Side-chain replacements in a minibinder against a bacterial VRR-NUC domain-containing protein

The target was a bacterial VRR-NUC domain-containing protein.

Target sequence: MRRLRLKTARKQWWRKPLVQFGRHALPAELVVLAVELRSAESGVWLNSRGLASGVADLIPDKSTASGFRTQRIALPEFVASTLRLIYRASGLRRGCPDLVIWSEKAVRLVEVKCPHWDKPSPEQKRFMRFAAKTGVRTRVVEWEFQNGAS

Starting binder sequence: EEEEEVVVNVIVEDDDEVEEMELVLRFTDDGLEIYNPETNLVLRFSKDGTLEVRPRSELEEEQ

In silico complex, binder last:
Amino acid sequence: MRRLRLKTARKQWWRKPLVQFGRHALPAELVVLAVELRSAESGVWLNSRGLASGVADLIPDKSTASGFRTQRIALPEFVASTLRLIYRASGLRRGCPDLVIWSEKAVRLVEVKCPHWDKPSPEQKRFMRFAAKTGVRTRVVEWEFQNGAS
Amino acid sequence: EEEEEVVVNVIVEDDDEVEEMELVLRFTDDGLEIYNPETNLVLRFSKDGTLEVRPRSELEEEQ
């Protein structure tokens, strides 16, 4: 089990805690993405509300409750096809892990959890089970707040 | 807003092993870059909402 320790920020985004990096606050999922990517890979953070949506706008957007926004992005077709296959096989409309990581040949999925805030849902567990059946690797990465939040 | 470069230590626990990983964050007027020296990858988040993942060596070769 991989776990990261991150410094808290005062802001939350849709009841998600943000982590403090310098003068900015950002979702922990982006830090985990940076940690999890390997050479020759690419990746995105997906909004849990959609199939292929969401990059947090890291520049403050005062028109949103969180101060951030997400946008729909275009995934490479082989990645999008992989995700669609898993959704169809599982019968789910949601449950894809937070991070989608790919290389030229493979797609892997990473779910980001803070043990004190959430646990994998039944939909996420089912999605990951069907992903494994299609040869897509899945992983859960946990994170916790550092006690240096003062 | 001025550019700011910040080194952030992330404590990574794998089972019973604990190590630190350094990430280099660069805040610009155009967005945020997160560089991982271990992988030579830069995550670039731009104000227009795009996300890129590119090797730092490719960025250095561009003018």

All structures and binding effects were computed rather than measured, so they may be mistaken.

Trial 1, E2K in the binder, was predicted to be neutral. Neither glutamate nor lysine at this loop position kept a steady contact with the target, which probably explains why reversing the charge mattered so little. The starting design was retained.

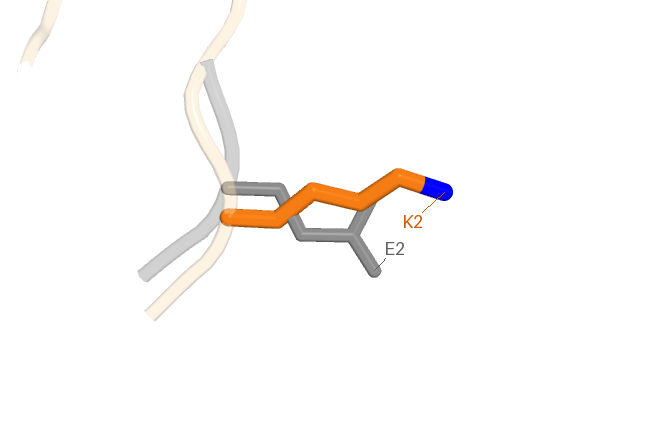
E2K, with the old side chain gray and the new one orange; target residues, blue in close-ups, are too distant to appear here. Here and below, any dashes link polar atoms that lie close in one sampled model; the text goes by what most predictions agree on, which may be fewer bonds.

In trial 2, L51A lowered predicted affinity. The leucine, in binder strand 5, had rested against target V44, whereas alanine touched target I73. New contacts appeared from binder L32 to target P60 and binder K47 to target Q71, but apparently could not make up for the lost hydrophobic bulk.

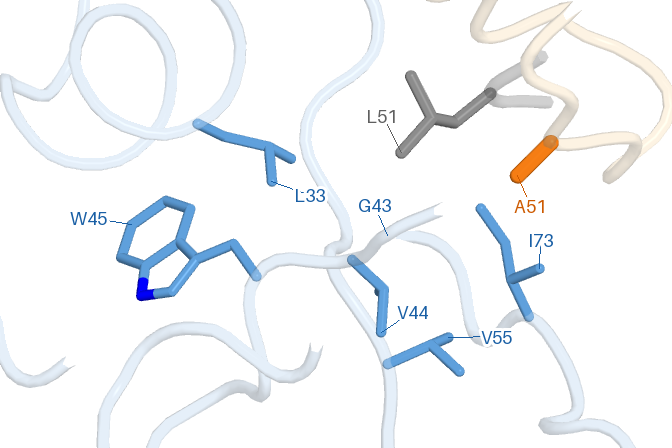
L51A, with target residues including V44 and I73.

Trial 3, V6H, was predicted to be beneficial. Valine at this strand 1 position had no lasting partner, while histidine lay against target F21 and hydrogen-bonded to the backbone of target G22. Further along, binder N9 gained backbone pairing and packing with target K7, and binder I11 shifted its packing from target R5 to K7. A ring able both to pack and to hydrogen-bond may have helped seat the whole strand. V6H was carried forward.

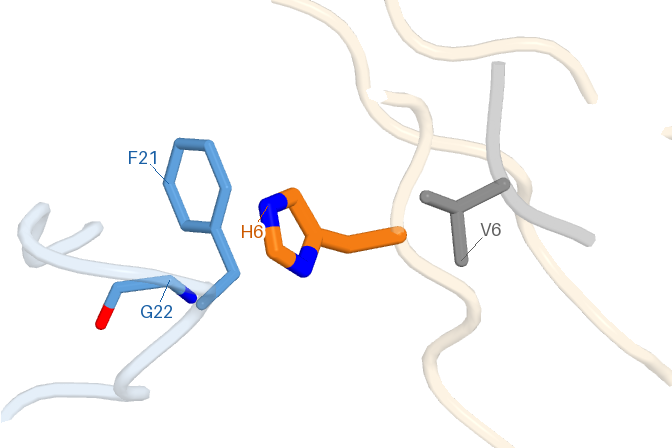
V6H beside target F21 and G22.

With L43F in trial 4, predicted affinity fell below that of the best design so far. Both side chains reached from strand 4 to L33, A34 and L37 of the target, but binder I34 lost its contact with target L30. The larger ring found no new partner and may have disturbed the packing next to it.

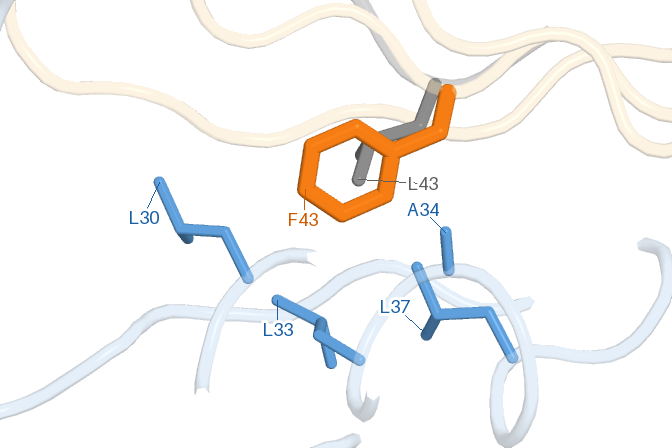
L43F with target L30, L33, A34 and L37.

L25I, in trial 5, was predicted to be tolerated but was not kept. Either isomer in strand 2 touched target F21. Binder F27 gained a contact with target L26, while binder I11 and E20 lost theirs with target K7 and binder D14 lost a salt bridge to target R139, with no evident net effect.

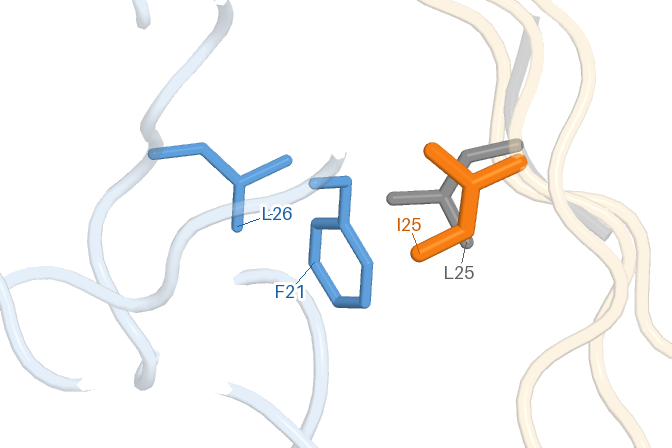
L25I near target F21 and L26.

Trial 6, L23Y, was predicted to be severely damaging. Leucine in strand 2 had fitted against V31 and A34 on the target helix. With tyrosine, the binder could not be placed reliably, so no new contacts could be read. The bulky ring may simply have lacked room against the helix.

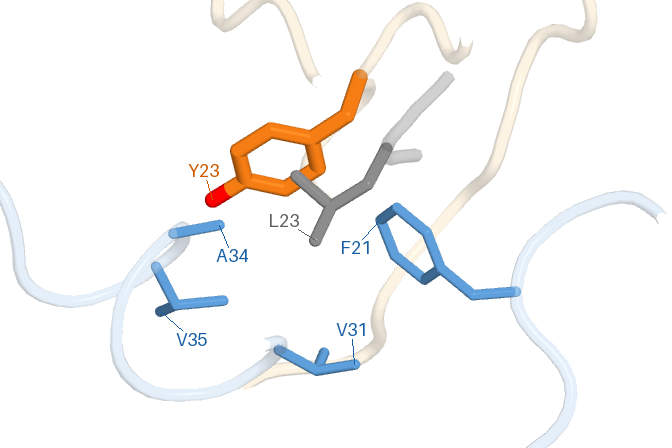
L23Y with target F21, V31, A34 and V35.

Predicted affinity was lower for M21Q in trial 7. Methionine in strand 2 had packed against target V35, which glutamine only grazed, and binder I34 lost target L30. Despite some gains elsewhere, a polar amide seemed a poor substitute beside this hydrophobic part of the helix.

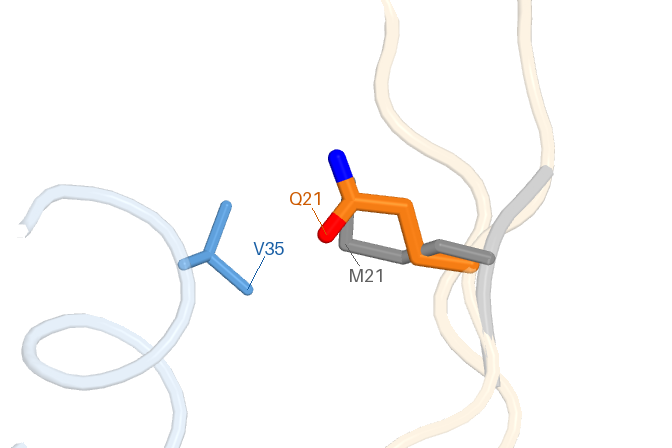
M21Q next to target V35.

In trial 8, N9M was predicted to be deleterious. Asparagine in strand 1 had both packed and paired its backbone with target K7, whereas methionine held no stable contact. Methionine has the same backbone groups, so the loss suggested a local shift of the strand.

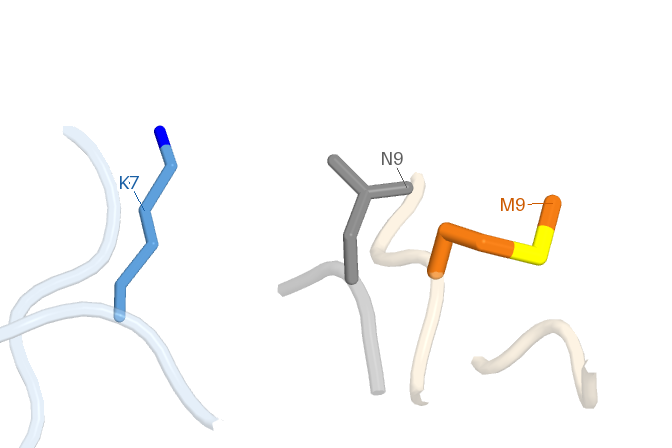
N9M beside target K7.

Trial 9 introduced I11K, and predicted affinity fell sharply. Lysine kept the strand 1 backbone bond to target R5 but packed against R5 instead of target K7. Binder N9 also came away from K7, and binder H6 from target F21. A positive charge near two basic target residues, together with the loss of a branched side chain well suited to strands, may have unsettled the pairing.

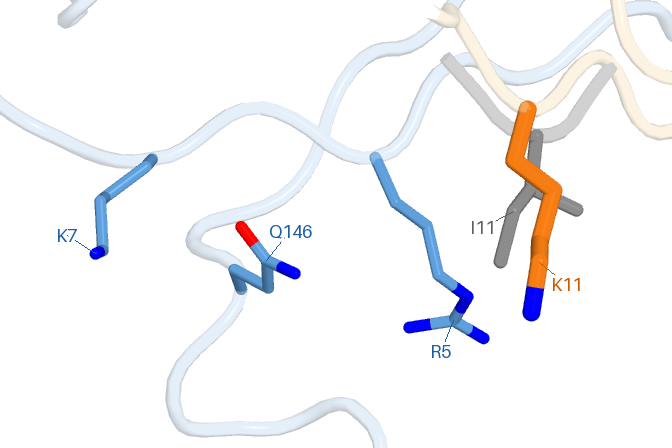
I11K with target R5, K7 and Q146.

G49Q, the replacement in trial 10, was predicted to be neutral. Glycine in strand 5 had only brushed target I73, and glutamine reached target I59. There appeared to be room for a side chain but little to gain from this one, and glycine stayed.

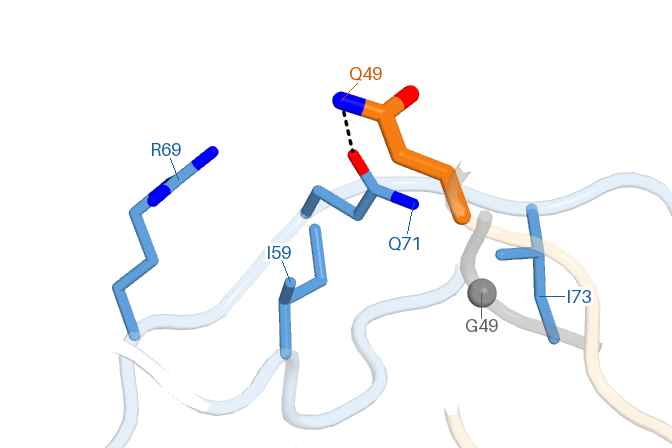
G49Q among target I59, R69, Q71 and I73.

In trial 11, L23Q gave lower predicted affinity. Glutamine touched target V35 in place of leucine's partners, V31 and A34. Taken with the larger penalty for tyrosine, this suggested that the helix face favored a side chain both nonpolar and moderate in size.

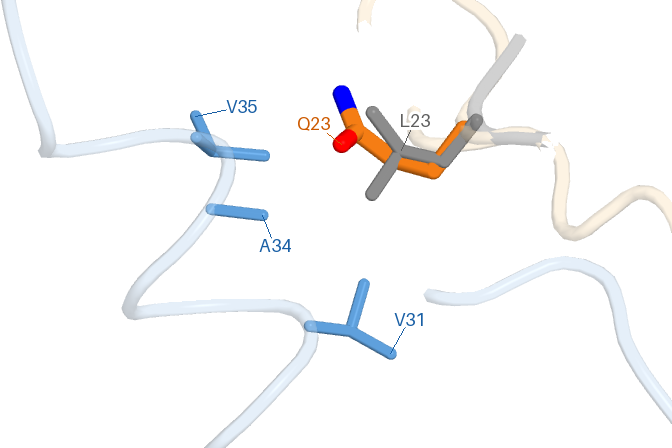
L23Q with target V31, A34 and V35.

Trial 12, F27V, was predicted to be advantageous. Valine in strand 2 met the same target residues as phenylalanine, F21 and H24, so the contacts did not explain the gain. Possibly the smaller side chain fitted more easily beside those two rings. V6H/F27V became the best design so far.

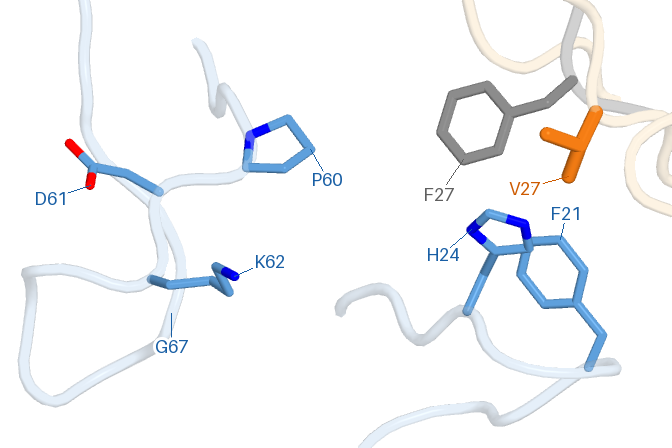
F27V, with target residues including F21, H24 and P60.

Predicted affinity fell with V10I in trial 13. Valine in strand 1 had bridged L4 and L6 on the target strand and V35 on the target helix. Isoleucine kept the leucines but lost V35, and the salt bridge from binder D14 to target R139 disappeared. Even one added methylene seemed to spoil the fit.

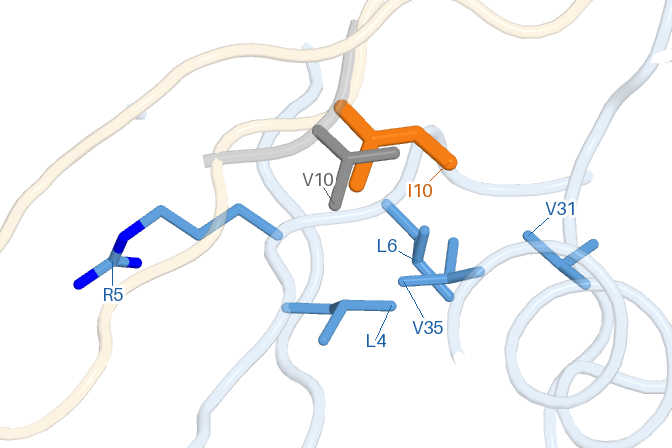
V10I, with target residues including L4, L6 and V35.

Trial 14, I11D, was predicted to be damaging. Aspartate preserved the backbone bond to target R5 and hydrogen-bonded to target Q146, but no longer packed against target K7. Although other contacts formed, binder N9 lost its pairing with K7 and binder H6 left target F21. With both charges disfavored, isoleucine's nonpolar, branched shape was probably what mattered.

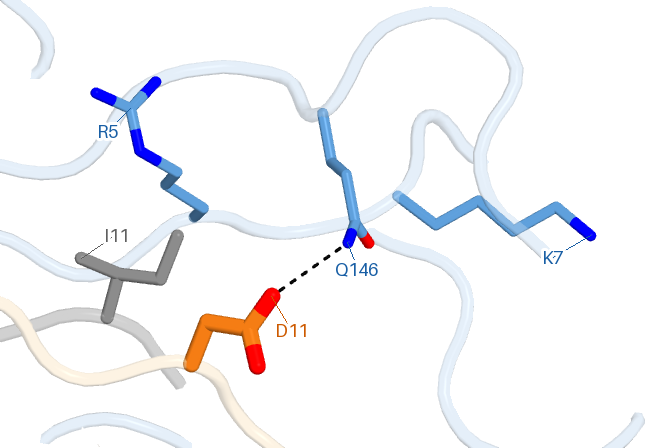
I11D with target R5, K7 and Q146.

For N9P in trial 15, predicted affinity was lower. Proline retained packing and a backbone bond with target K7, yet neighboring binder V10 lost target V35. Proline restricts the backbone and has no amide hydrogen, so it may have distorted the strand enough to displace its neighbor.

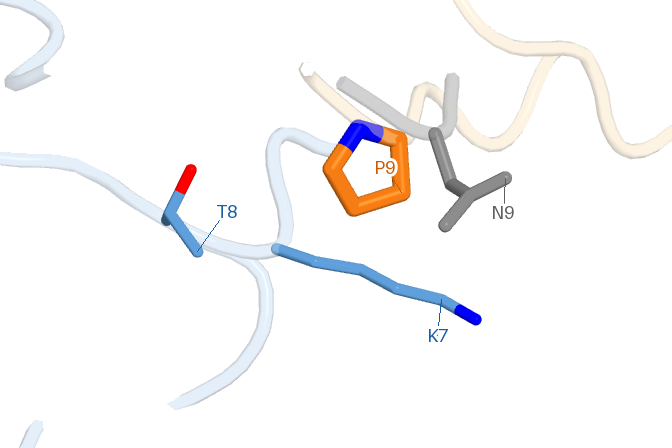
N9P near target K7 and T8.

In trial 16, L51Y raised predicted affinity. Tyrosine exchanged leucine's contact with target V44 for packing against target I73 and a hydrogen bond to the backbone of target G43. Binder E4 also gained a hydrogen bond to target H24. Alanine had touched I73 too, so the benefit more likely came from the ring's reach and its hydroxyl. L51Y joined V6H/F27V in the best design so far.

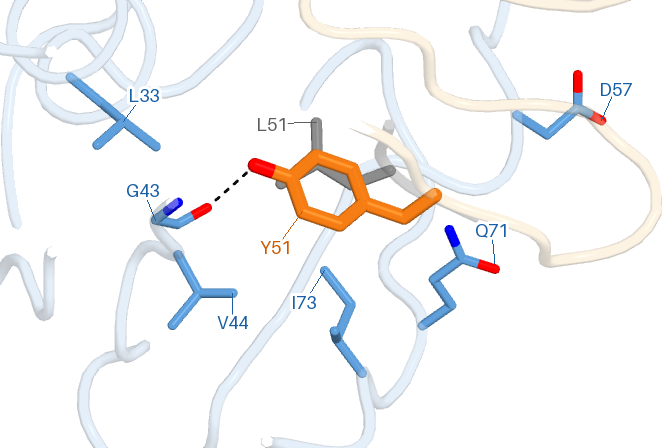
L51Y, with target residues including G43, V44 and I73.

Trial 17, F45L, was predicted to be tolerated. Phenylalanine in strand 4 had covered target L30, G54 and V55, while leucine met target L58. One hydrophobic arrangement apparently served as well as the other, and phenylalanine was retained.

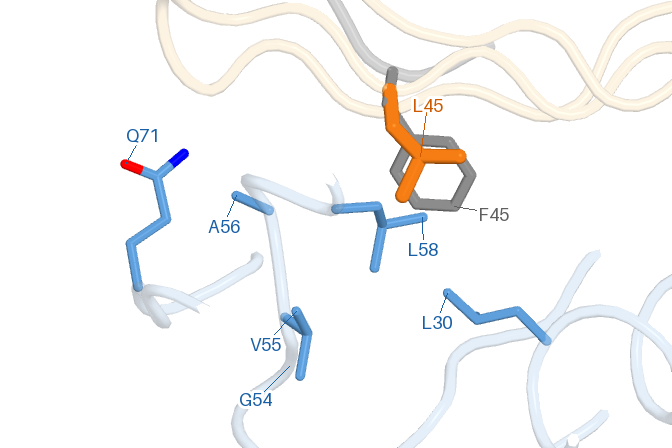
F45L, with target residues including L30, G54, V55 and L58.

V27A left predicted affinity essentially unchanged in trial 18. Alanine still touched target F21 and H24, supporting the idea that this position needed little bulk. Valine remained in place.

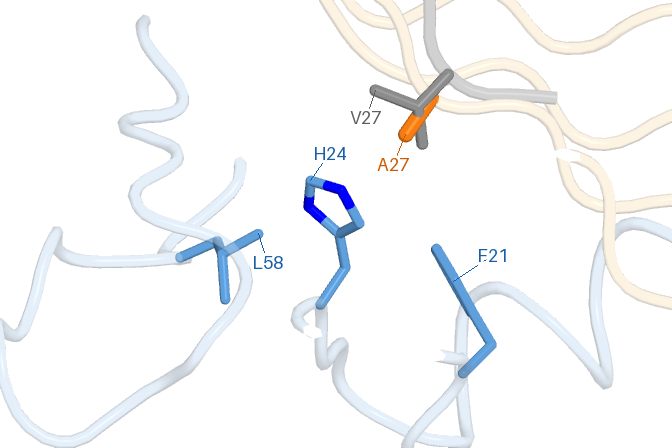
V27A with target F21, H24 and L58.

In trial 19, V53F was predicted to be strongly deleterious. Valine in strand 5 had nestled against target L37 and S42, and phenylalanine kept only L37. Binder L43 lost target A34 and L37, and binder E4 lost its bond to target H24. The ring may have wedged the binder's sheet away from the target.

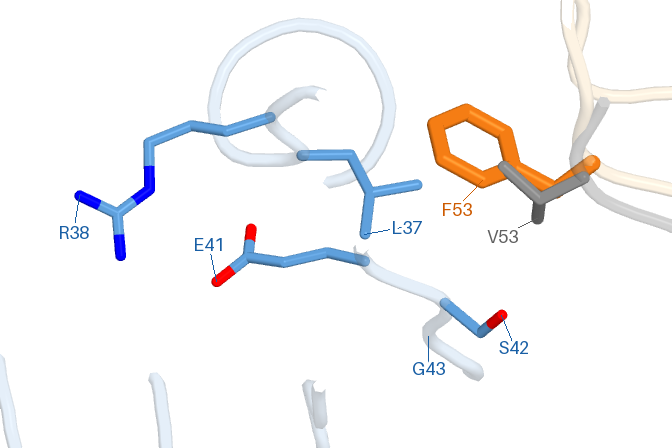
V53F, with target residues including L37 and S42.

The best design overall was V6H/F27V/L51Y, with a confidently modelled interface and much higher predicted affinity than the starting binder.

Final binder sequence: EEEEEHVVNVIVEDDDEVEEMELVLRVTDDGLEIYNPETNLVLRFSKDGTYEVRPRSELEEEQ

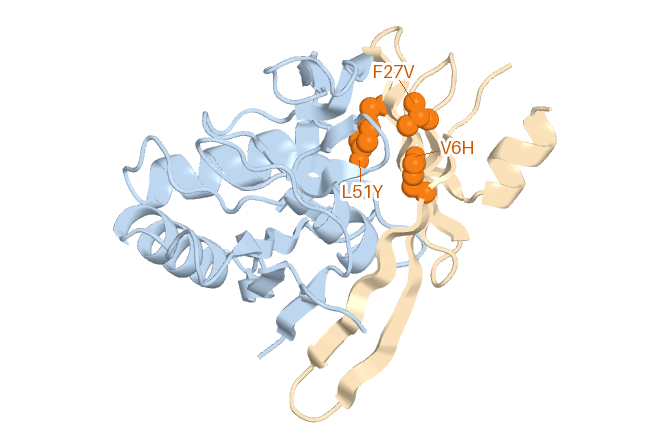
The final complex, with the target pale blue, the binder pale orange and the side chains changed by V6H/F27V/L51Y as orange spheres.

The predictions favored a binder whose first strand paired with the target's N-terminal stretch, through backbone bonds from binder N9, I11, E13 and D15 to target K7, R5, R3 and M1. Binder E13 and D14 added salt bridges to target R5 and R2, though neither was varied. Along this strand, the preferred side chains were histidine at 6 to reach target F21, asparagine at 9, compact valine at 10 and uncharged, branched isoleucine at 11.

Across the rest of the binder's sheet, the predictions favored closely fitting nonpolar side chains, with M21, L23, L43 and V53 facing the target helix and the residues just after it. Position 27 did best with a small side chain, valine or alanine, and position 51 with a tyrosine able to reach the target backbone. Positions 25 and 45 each accepted another hydrophobic residue, and the changes at 2 and 49 made little difference. The replacements to avoid most were aromatic rings at 23 or 53 and lysine at 11. Smaller predicted penalties came with glutamine at 21 or 23, aspartate at 11, methionine or proline at 9, added bulk at 10 or 43, and trimming 51 to alanine.